The starting design is a nanobody of 120 residues with no settled position on its target, a DUF413 domain-containing protein from Alteromonadales. Every structure and outcome here is a computed prediction, and nothing has been measured at the bench.

The target sequence is: MTLIHGFIAATQFYDDVNFPRGFRKSGDFNIAEAELLTQLGKRLLMLEKAICSPENDVEIQFVNMCESQLEGQTKVELLWKKYIKITRHKSFHCLNGSIFTQAAAR

The starting nanobody is: EVQLVESGGGLVQPGGSLTLSCAASGSFSDIGWMAWYRQAPGKKRELVAGIFRGGRANYMDSVKGRFTISRDNAKNSVYLQMNSLRAEDTAVYYCAAFERLRGYLGRLYWGQGTLVTVSS

Modelled complex:
């Protein structure tokens, strides 16, 4: 089991609908943010959608932020809030962006 | 499938105590993290306390020192001892449980809720 900043690593995360040229070339994310989002976004999405169990304190804190609609505190939490603010406030349709985009919502 | 049944809610005076209980039943492989959430009318649902299978617990700041979460793994049950209750603790309390599945997948289940009213 590999942890990245306390999160269990999953497959890489992409969002081709909102970021067709990738996270880094969008201008919204610096290099470090784009790498973290690619490495962790799948796990963060699964935790947010409650389709995986949190396994440690870092993941529990993230789940609580999502379920209780709190402001983020860690860099990863703030990054995820930033990603969600960009994609869901403006997005009415992000189903073509990744394997885990909201295909089931249809 | 997991079924969660809460009990122990009721009316209590400020400063009083209650113990909430929640039992998981049905067909499941492993119940990992269990938790109590609460929701007051017109408010967002909030995590009150959670506990891992090994006994490590986490609490929201406003309940630390007043509430204690515990679990009985043999019974797949979780408990919330609530002491020094305040009016702002009034809410419907929900039990939540994460079933562990293969490959670090899981599934979240919710109870139906038990009402706690703190009023004189």
């Amino acid at each position: 089991m590999t942890l990245i900043h306390g999160f269990i690593a999953a497959t890489q995360f992409y969002d081709d609908v909102n970021f067709p040229r990738g996270f880094r070339k969008s201008g919204d994310f610096n290099i470090a943010e784009a790498e973290l989002l690619t490495q962790l976004g799948k796990r963060l999405l699964m935790l947010e959608k409650a389709i995986c169990s949190p396994e440690n304190d870092v993941e529990i804190q993230f789940v609580n932020m999502c379920e209780s609609q709190l402001e983020g505190q860690t860099k990863v939490e703030l990054l995820w809030k930033k990603y969600i603010k960009i994609t869901r406030h403006k997005s009415f349709h992000c189903l073509n962006g990744s394997i885990f985009t909201q295909a089931a919502a249809r | 499938e997991v079924q969660l049944v809460e009990s122990g809610g009721g009316l209590v005076q400020p400063g009083g105590s209650l113990t909430l209980s929640c039992a998981a039943s049905g067909s499941f492989s492993d119940i990992g993290w269990m938790a109590w959430y609460r929701q007051a009318p017109g408010k967002k649902r909030e995590l009150v306390a959670g506990i891992f299978r090994g006994g490590r617990a986490n609490y929201m700041d406003s309940v630390k020192g007043r509430f204690t979460i515990s679990r009985d793994n043999a019974k797949n049950s979780v408990y919330l001892q609530m002491n020094s209750l305040r009016a702002e603790d009034t809410a419907v309390y929900y039990c939540a449980a994460f079933e562990r599945l293969r490959g670090y997948l899981g599934r979240l289940y919710w109870g139906q809720g038990t009402l706690v009213t703190v009023s004189s």

Positions run sequentially along each chain, without any antibody numbering scheme. Each mutant is made from the template, meaning the best design so far, and ranked against it.

What happens with R to W at position 107, in the binder's CDR3 loop? With the template unplaced, the arginine has no known partner. The mutant ranks lower and is set aside. Trading a positive charge for a large aromatic ring leaves the pose uncertain.

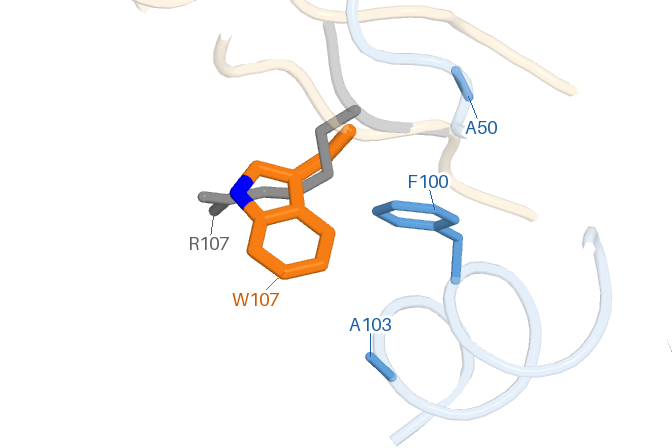
R to W at 107, old binder overlaid on the new pose, with the old side chain gray, the new one orange, and target A50, F100 and A103 blue. Dashes in these pictures mark polar contacts in a single prediction; the text goes by what most predictions agree on, which may be fewer bonds.

How about L to N at position 108, next door, where the leucine's contacts are equally unknown? This also ranks lower. Losing a hydrophobic side chain may be the cost, but there is no reliable pose to check that against.

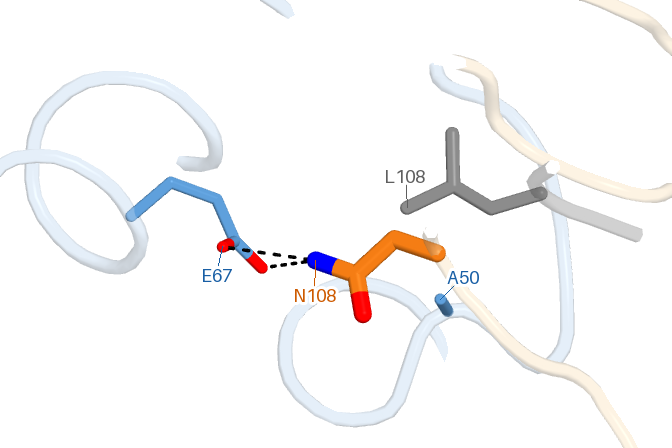
L to N at 108, with target A50 and E67.

What if CDR3 takes F to V at position 98, R to N at position 100 and G to N at position 106? None of the old residues has a defined contact. The template ranks higher and stays. The mutant finds no clear pose, and the three effects cannot be separated.

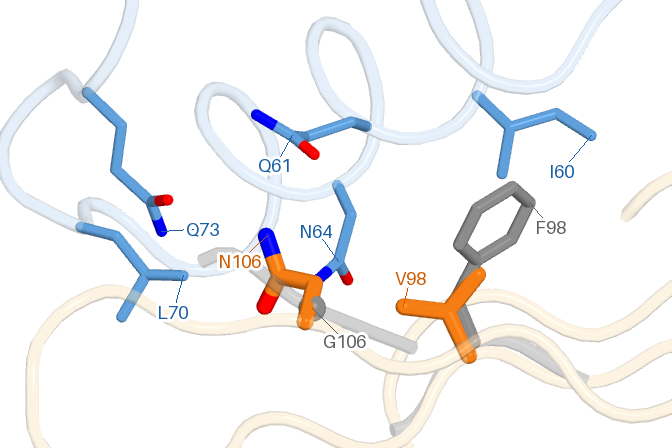
F to V at 98 and G to N at 106, overlaid in the new pose near target I60, Q61 and N64.

Where does N to K at position 58, in CDR2, lead when paired with F to L at position 98? Again the original partners are unknown. The pair ranks lower, with no dependable structure to explain why.

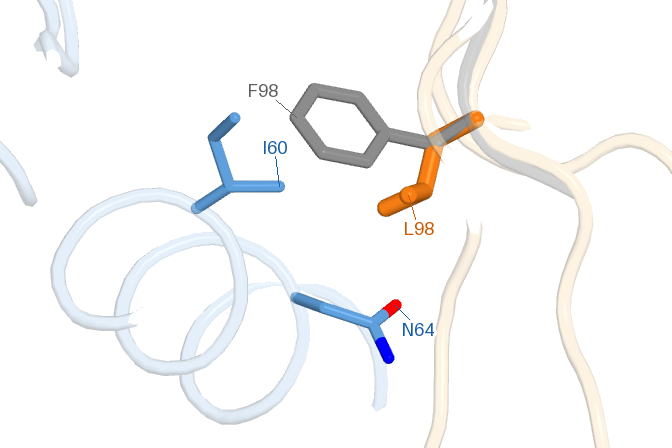
F to L at 98, overlaid in the new pose beside target I60 and N64.

What comes of F to W at position 98, R to L at position 102 and L to D at position 108, all without assigned contacts? Together they rank lower. CDR3 gains a larger ring and becomes more negative, but its placement stays unresolved.

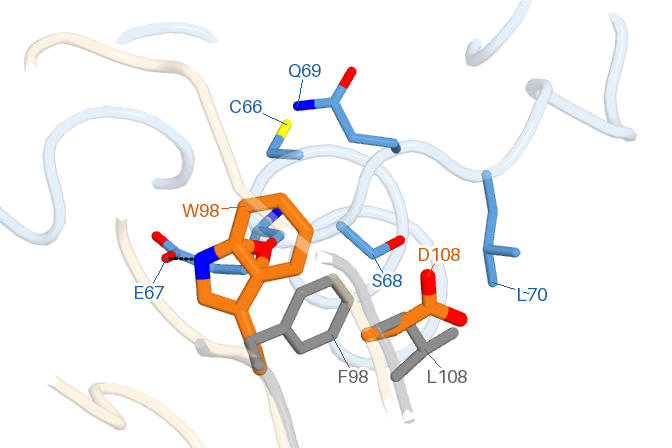
F to W at 98 and L to D at 108, overlaid in the new pose along target C66 to L70.

Does anything change with F to L at position 52 and R to N at position 56, two CDR2 residues with no established partners? The ranking is about level, and the template is kept. The mutant has no firm pose either.

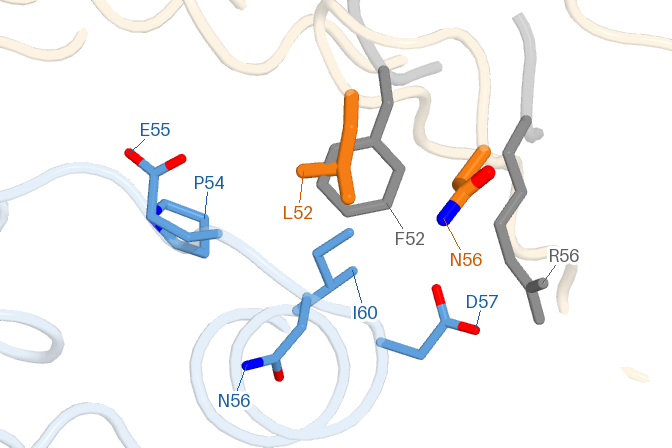
F to L at 52 and R to N at 56, with target P54 to D57 and I60.

And F to T at position 52, R to S at position 56 and F to K at position 98? What the old side chains touch is unknown. This mutant ranks lower and remains unplaced. Removing two aromatic rings may take away useful packing surface, though that is an inference from chemistry alone.

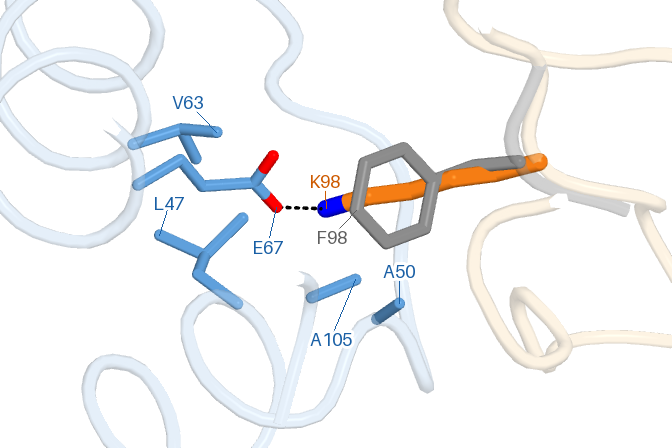
F to K at 98, overlaid in the new pose near target A50, V63 and E67.

How does the binder take R to T at position 56, G to F at position 106 and L to N at position 108? There are no trustworthy contacts to start from. It ranks lower, still without a clear pose. The asparagine at 108 is unfavorable alone, so it may contribute here.

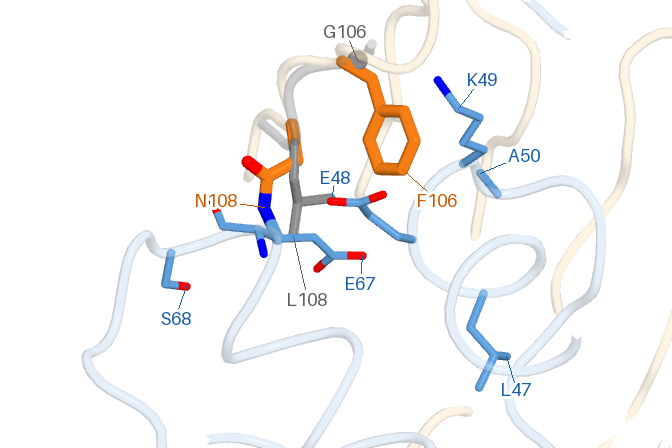
G to F at 106 and L to N at 108, overlaid in the new pose near target L47 to A50, E67 and S68.

What does F to T at position 98 do by itself, with the phenylalanine's partners undefined? It lowers the ranking. The small polar side chain brings no settled pose, so contacts offer no explanation.

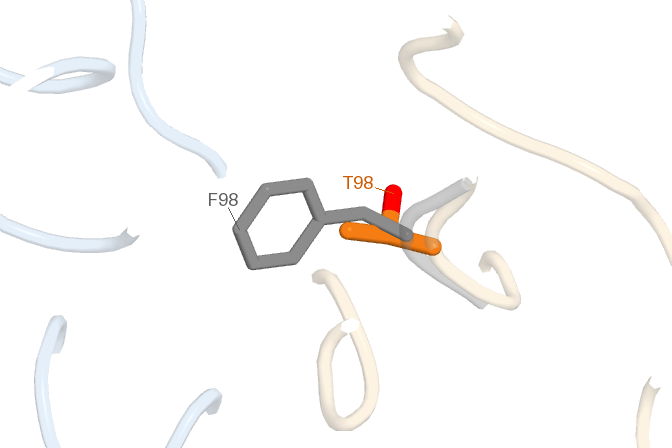
F to T at 98, overlaid in the new pose, with no target residue near enough to draw.

What does F to W at position 98 do by itself, starting from the same unplaced phenylalanine? The mutant ranks far higher and becomes the template. A definite pose appears, with W98 resting against target loop residues S53 and P54 and helix residue V63. The broad indole ring probably spans loop and helix better than phenylalanine can. The same tryptophan ranks lower alongside the earlier substitutions at 102 and 108, so one or both of those apparently mask its benefit.

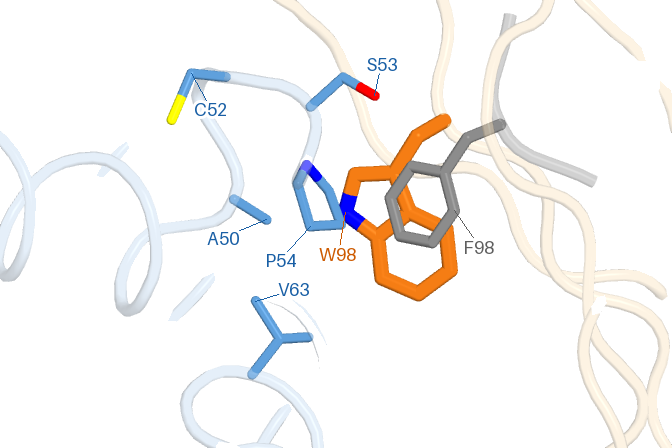
F to W at 98, with target A50, C52, S53, P54 and V63.

What follows from F to I at position 28 and W to Y at position 33, in CDR1? Binder F28 makes no lasting contact, while W33 lies against target P54 and I60. The pair ranks higher, and both substitutions are carried forward. I28 stays out of steady contact. Y33 keeps both partners and adds a backbone hydrogen bond to target S53, which binder R100 now also touches. The smaller ring may let the target loop sit closer, although neither substitution is tested alone.

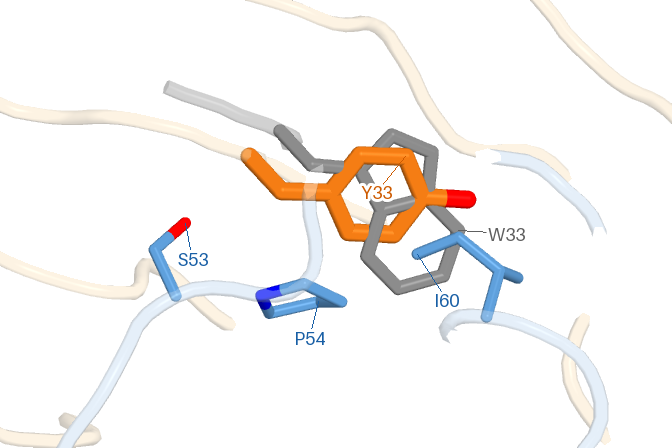
W to Y at 33, with target S53, P54 and I60.

How does CDR2 respond to F to L at position 52, R to S at position 53 and R to G at position 56? Binder F52 touches target E55, N56 and I60, binder R53 has no consistent partner, and binder R56 forms a salt bridge with target D57. The mutant ranks higher and takes over as template. L52 keeps E55 and I60, the new serine and glycine make no steady contact, and W98 now reaches target A50. The salt bridge is thus dispensable in this combination. Smaller side chains may let the binder settle more snugly, but the credit belongs to the group.

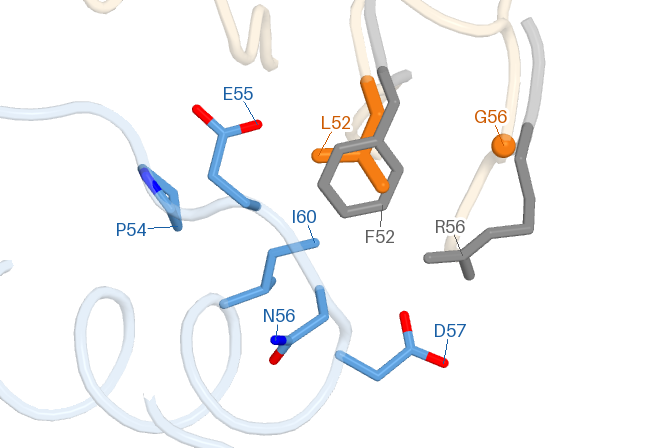
F to L at 52 and R to G at 56, with target P54 to D57 and I60.

What about Y to R at position 33, R to D at position 100 and L to F at position 105? Y33 bonds to target S53 and leans on P54 and I60, R100 now pairs with target E55, and L105 grazes target I51. The result ranks far lower and is dropped. The defined pose is gone. Aspartate facing a glutamate would be expected to repel, and arginine probably suits the hydrophobic P54 and I60 poorly, but neither effect is isolated.

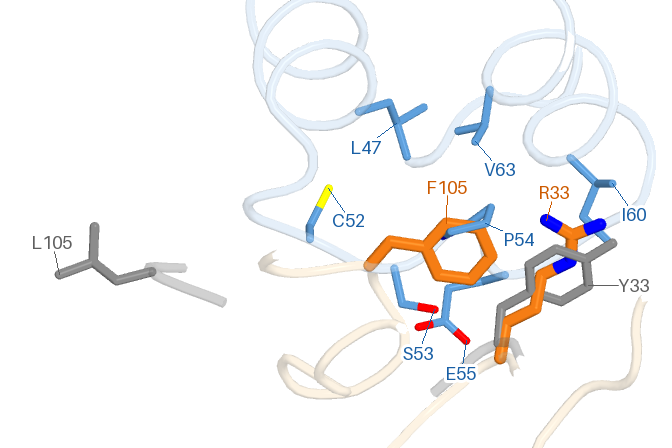
Y to R at 33 and L to F at 105, overlaid on the template's pose near target C52 to E55 and I60.

Where do L to F at position 52 and L to G at position 105 leave the design? L52 sits against target E55 and I60, and L105 only brushes I51. They leave it ranked lower, so the template holds. F52 regains target N56 and G105 still skims I51, but W98 loses A50. The bulkier ring might shift the binder, or the glycine might loosen CDR3.

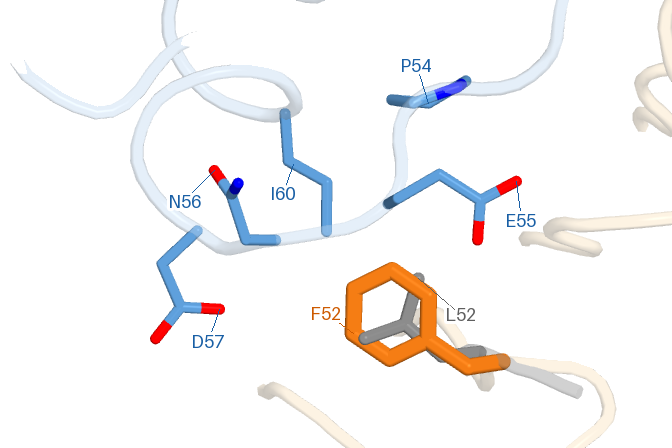
L to F at 52, with target P54 to D57 and I60.

What is the effect of L to Y at position 108, where leucine nestles against target A50 and E67? This single substitution ranks far lower, and leucine stays. Tyrosine keeps both partners and even adds a hydrogen bond to E67, yet W98 loses touch with A50. The longer, rigid side chain plausibly disturbs the tryptophan's fit by more than a hydrogen bond can repay.

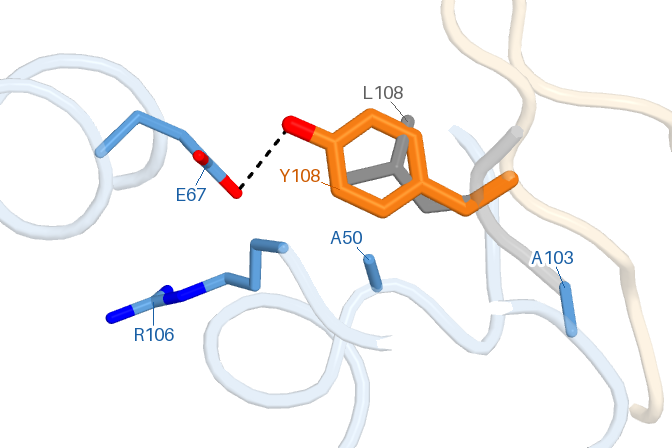
L to Y at 108, with target A50, E67, A103 and R106.

How do Y to W at position 33, L to F at position 52 and S to I at position 53 fare together? Y33 engages target S53, P54 and I60, L52 meets E55 and I60, and the binder's own S53 has no regular contact. They rank far lower and are discarded. W33 keeps the packing without the backbone bond, F52 adds target N56, and I53 finds no steady partner. Elsewhere, W98 loses target A50 and L108 loses E67, suggesting that added bulk on one side unsettles the other.

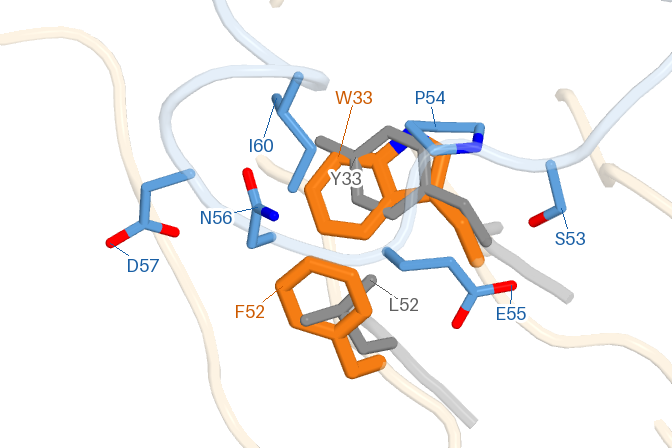
L to F at 52 and Y to W at 33, with target S53 to D57 and I60.

What if Y to W at position 33 and L to F at position 52 come with W to Y at position 98? Y33 and L52 start with the contacts just described, and W98 covers target A50, S53, P54 and V63. The template ranks far higher and remains. W33 again lacks the backbone bond, F52 adds N56, and Y98 trades target V63 for C52. Target E67 loses both its packing with binder L108 and the hydrogen bond from binder R45 to its backbone. The binder seems to ease away from the helix, though no single substitution can be blamed.

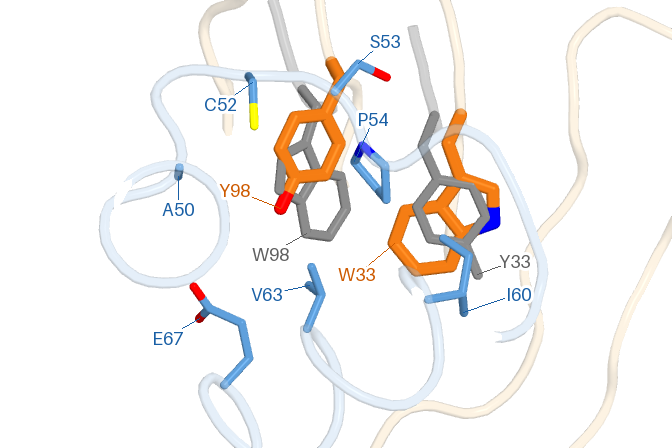
W to Y at 98 and Y to W at 33, with target A50, C52 to P54, I60, V63 and E67.

What do G to M at position 32 and G to D at position 106 bring? G32 lightly touches target S53, and G106 bonds backbone to backbone with target I51. The mutant ranks far lower, so both glycines stay. M32 still hardly meets S53. D106 keeps the I51 bond, touches target C52 and hydrogen bonds to both the side chain and backbone of target S53, while binder L47 gains a backbone bond to target N64. However, Y33 loses its bond to S53, W98 loses A50 and L108 loses E67. The aspartate may compete for the target serine, or either loop may need glycine's freedom to bend.

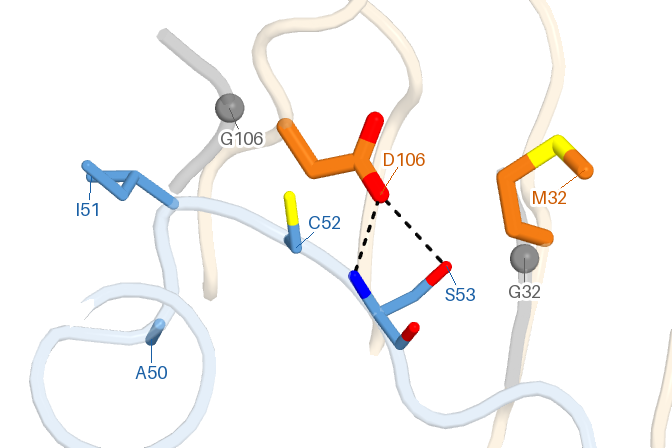
G to D at 106 and G to M at 32, with target A50 to S53.

The best design overall combines F to I at position 28, W to Y at 33, F to L at 52, R to S at 53, R to G at 56 and F to W at 98. It ranks far higher than the start, and its interface is predicted with confidence.

Its sequence is: EVQLVESGGGLVQPGGSLTLSCAASGSISDIGYMAWYRQAPGKKRELVAGILSGGGANYMDSVKGRFTISRDNAKNSVYLQMNSLRAEDTAVYYCAAWERLRGYLGRLYWGQGTLVTVSS

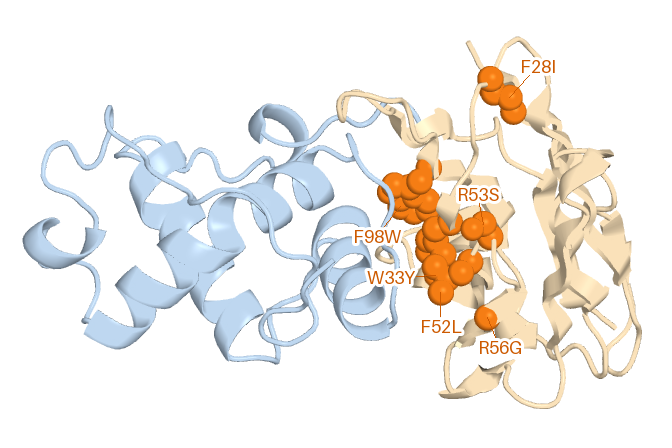
The whole final complex, with the target pale blue, the binder pale orange and side chains that differ from the start as orange spheres.

The predictions favor a binder that covers the target loop from A50 to N56 together with the helical surface from I60 to S68. The clearest preference is tryptophan at binder position 98, spanning target A50, S53, P54 and V63. Beside it, the favored set has tyrosine at 33 against P54 and I60, with a backbone bond to S53, and leucine at 52 against E55 and I60, accompanied by small residues at binder positions 53 and 56. Those choices are supported only in combination. At 108, leucine against target A50 and E67 is preferred to both asparagine and tyrosine.

Around this core, the modelled interface uses a positive charge at 100 for target E55, a glycine at 106 whose backbone pairs with I51, and packing from binder Y104 and N58 onto target M46 and I60, respectively. The framework takes part too: binder Y37 and L47 lie against target E67 and N64, binder R45 forms a salt bridge with E67 and hydrogen bonds with E67 and S68, and binder K44 bonds to the backbone of Q69.

The predictions disfavor combinations that put bulk back at 33 and 52, reverse the charge at 100 while charging 33, or replace the glycines at 32 and 106. They also give little reason to chase extra hydrogen bonds when these come at the expense of the packing around W98 and L108.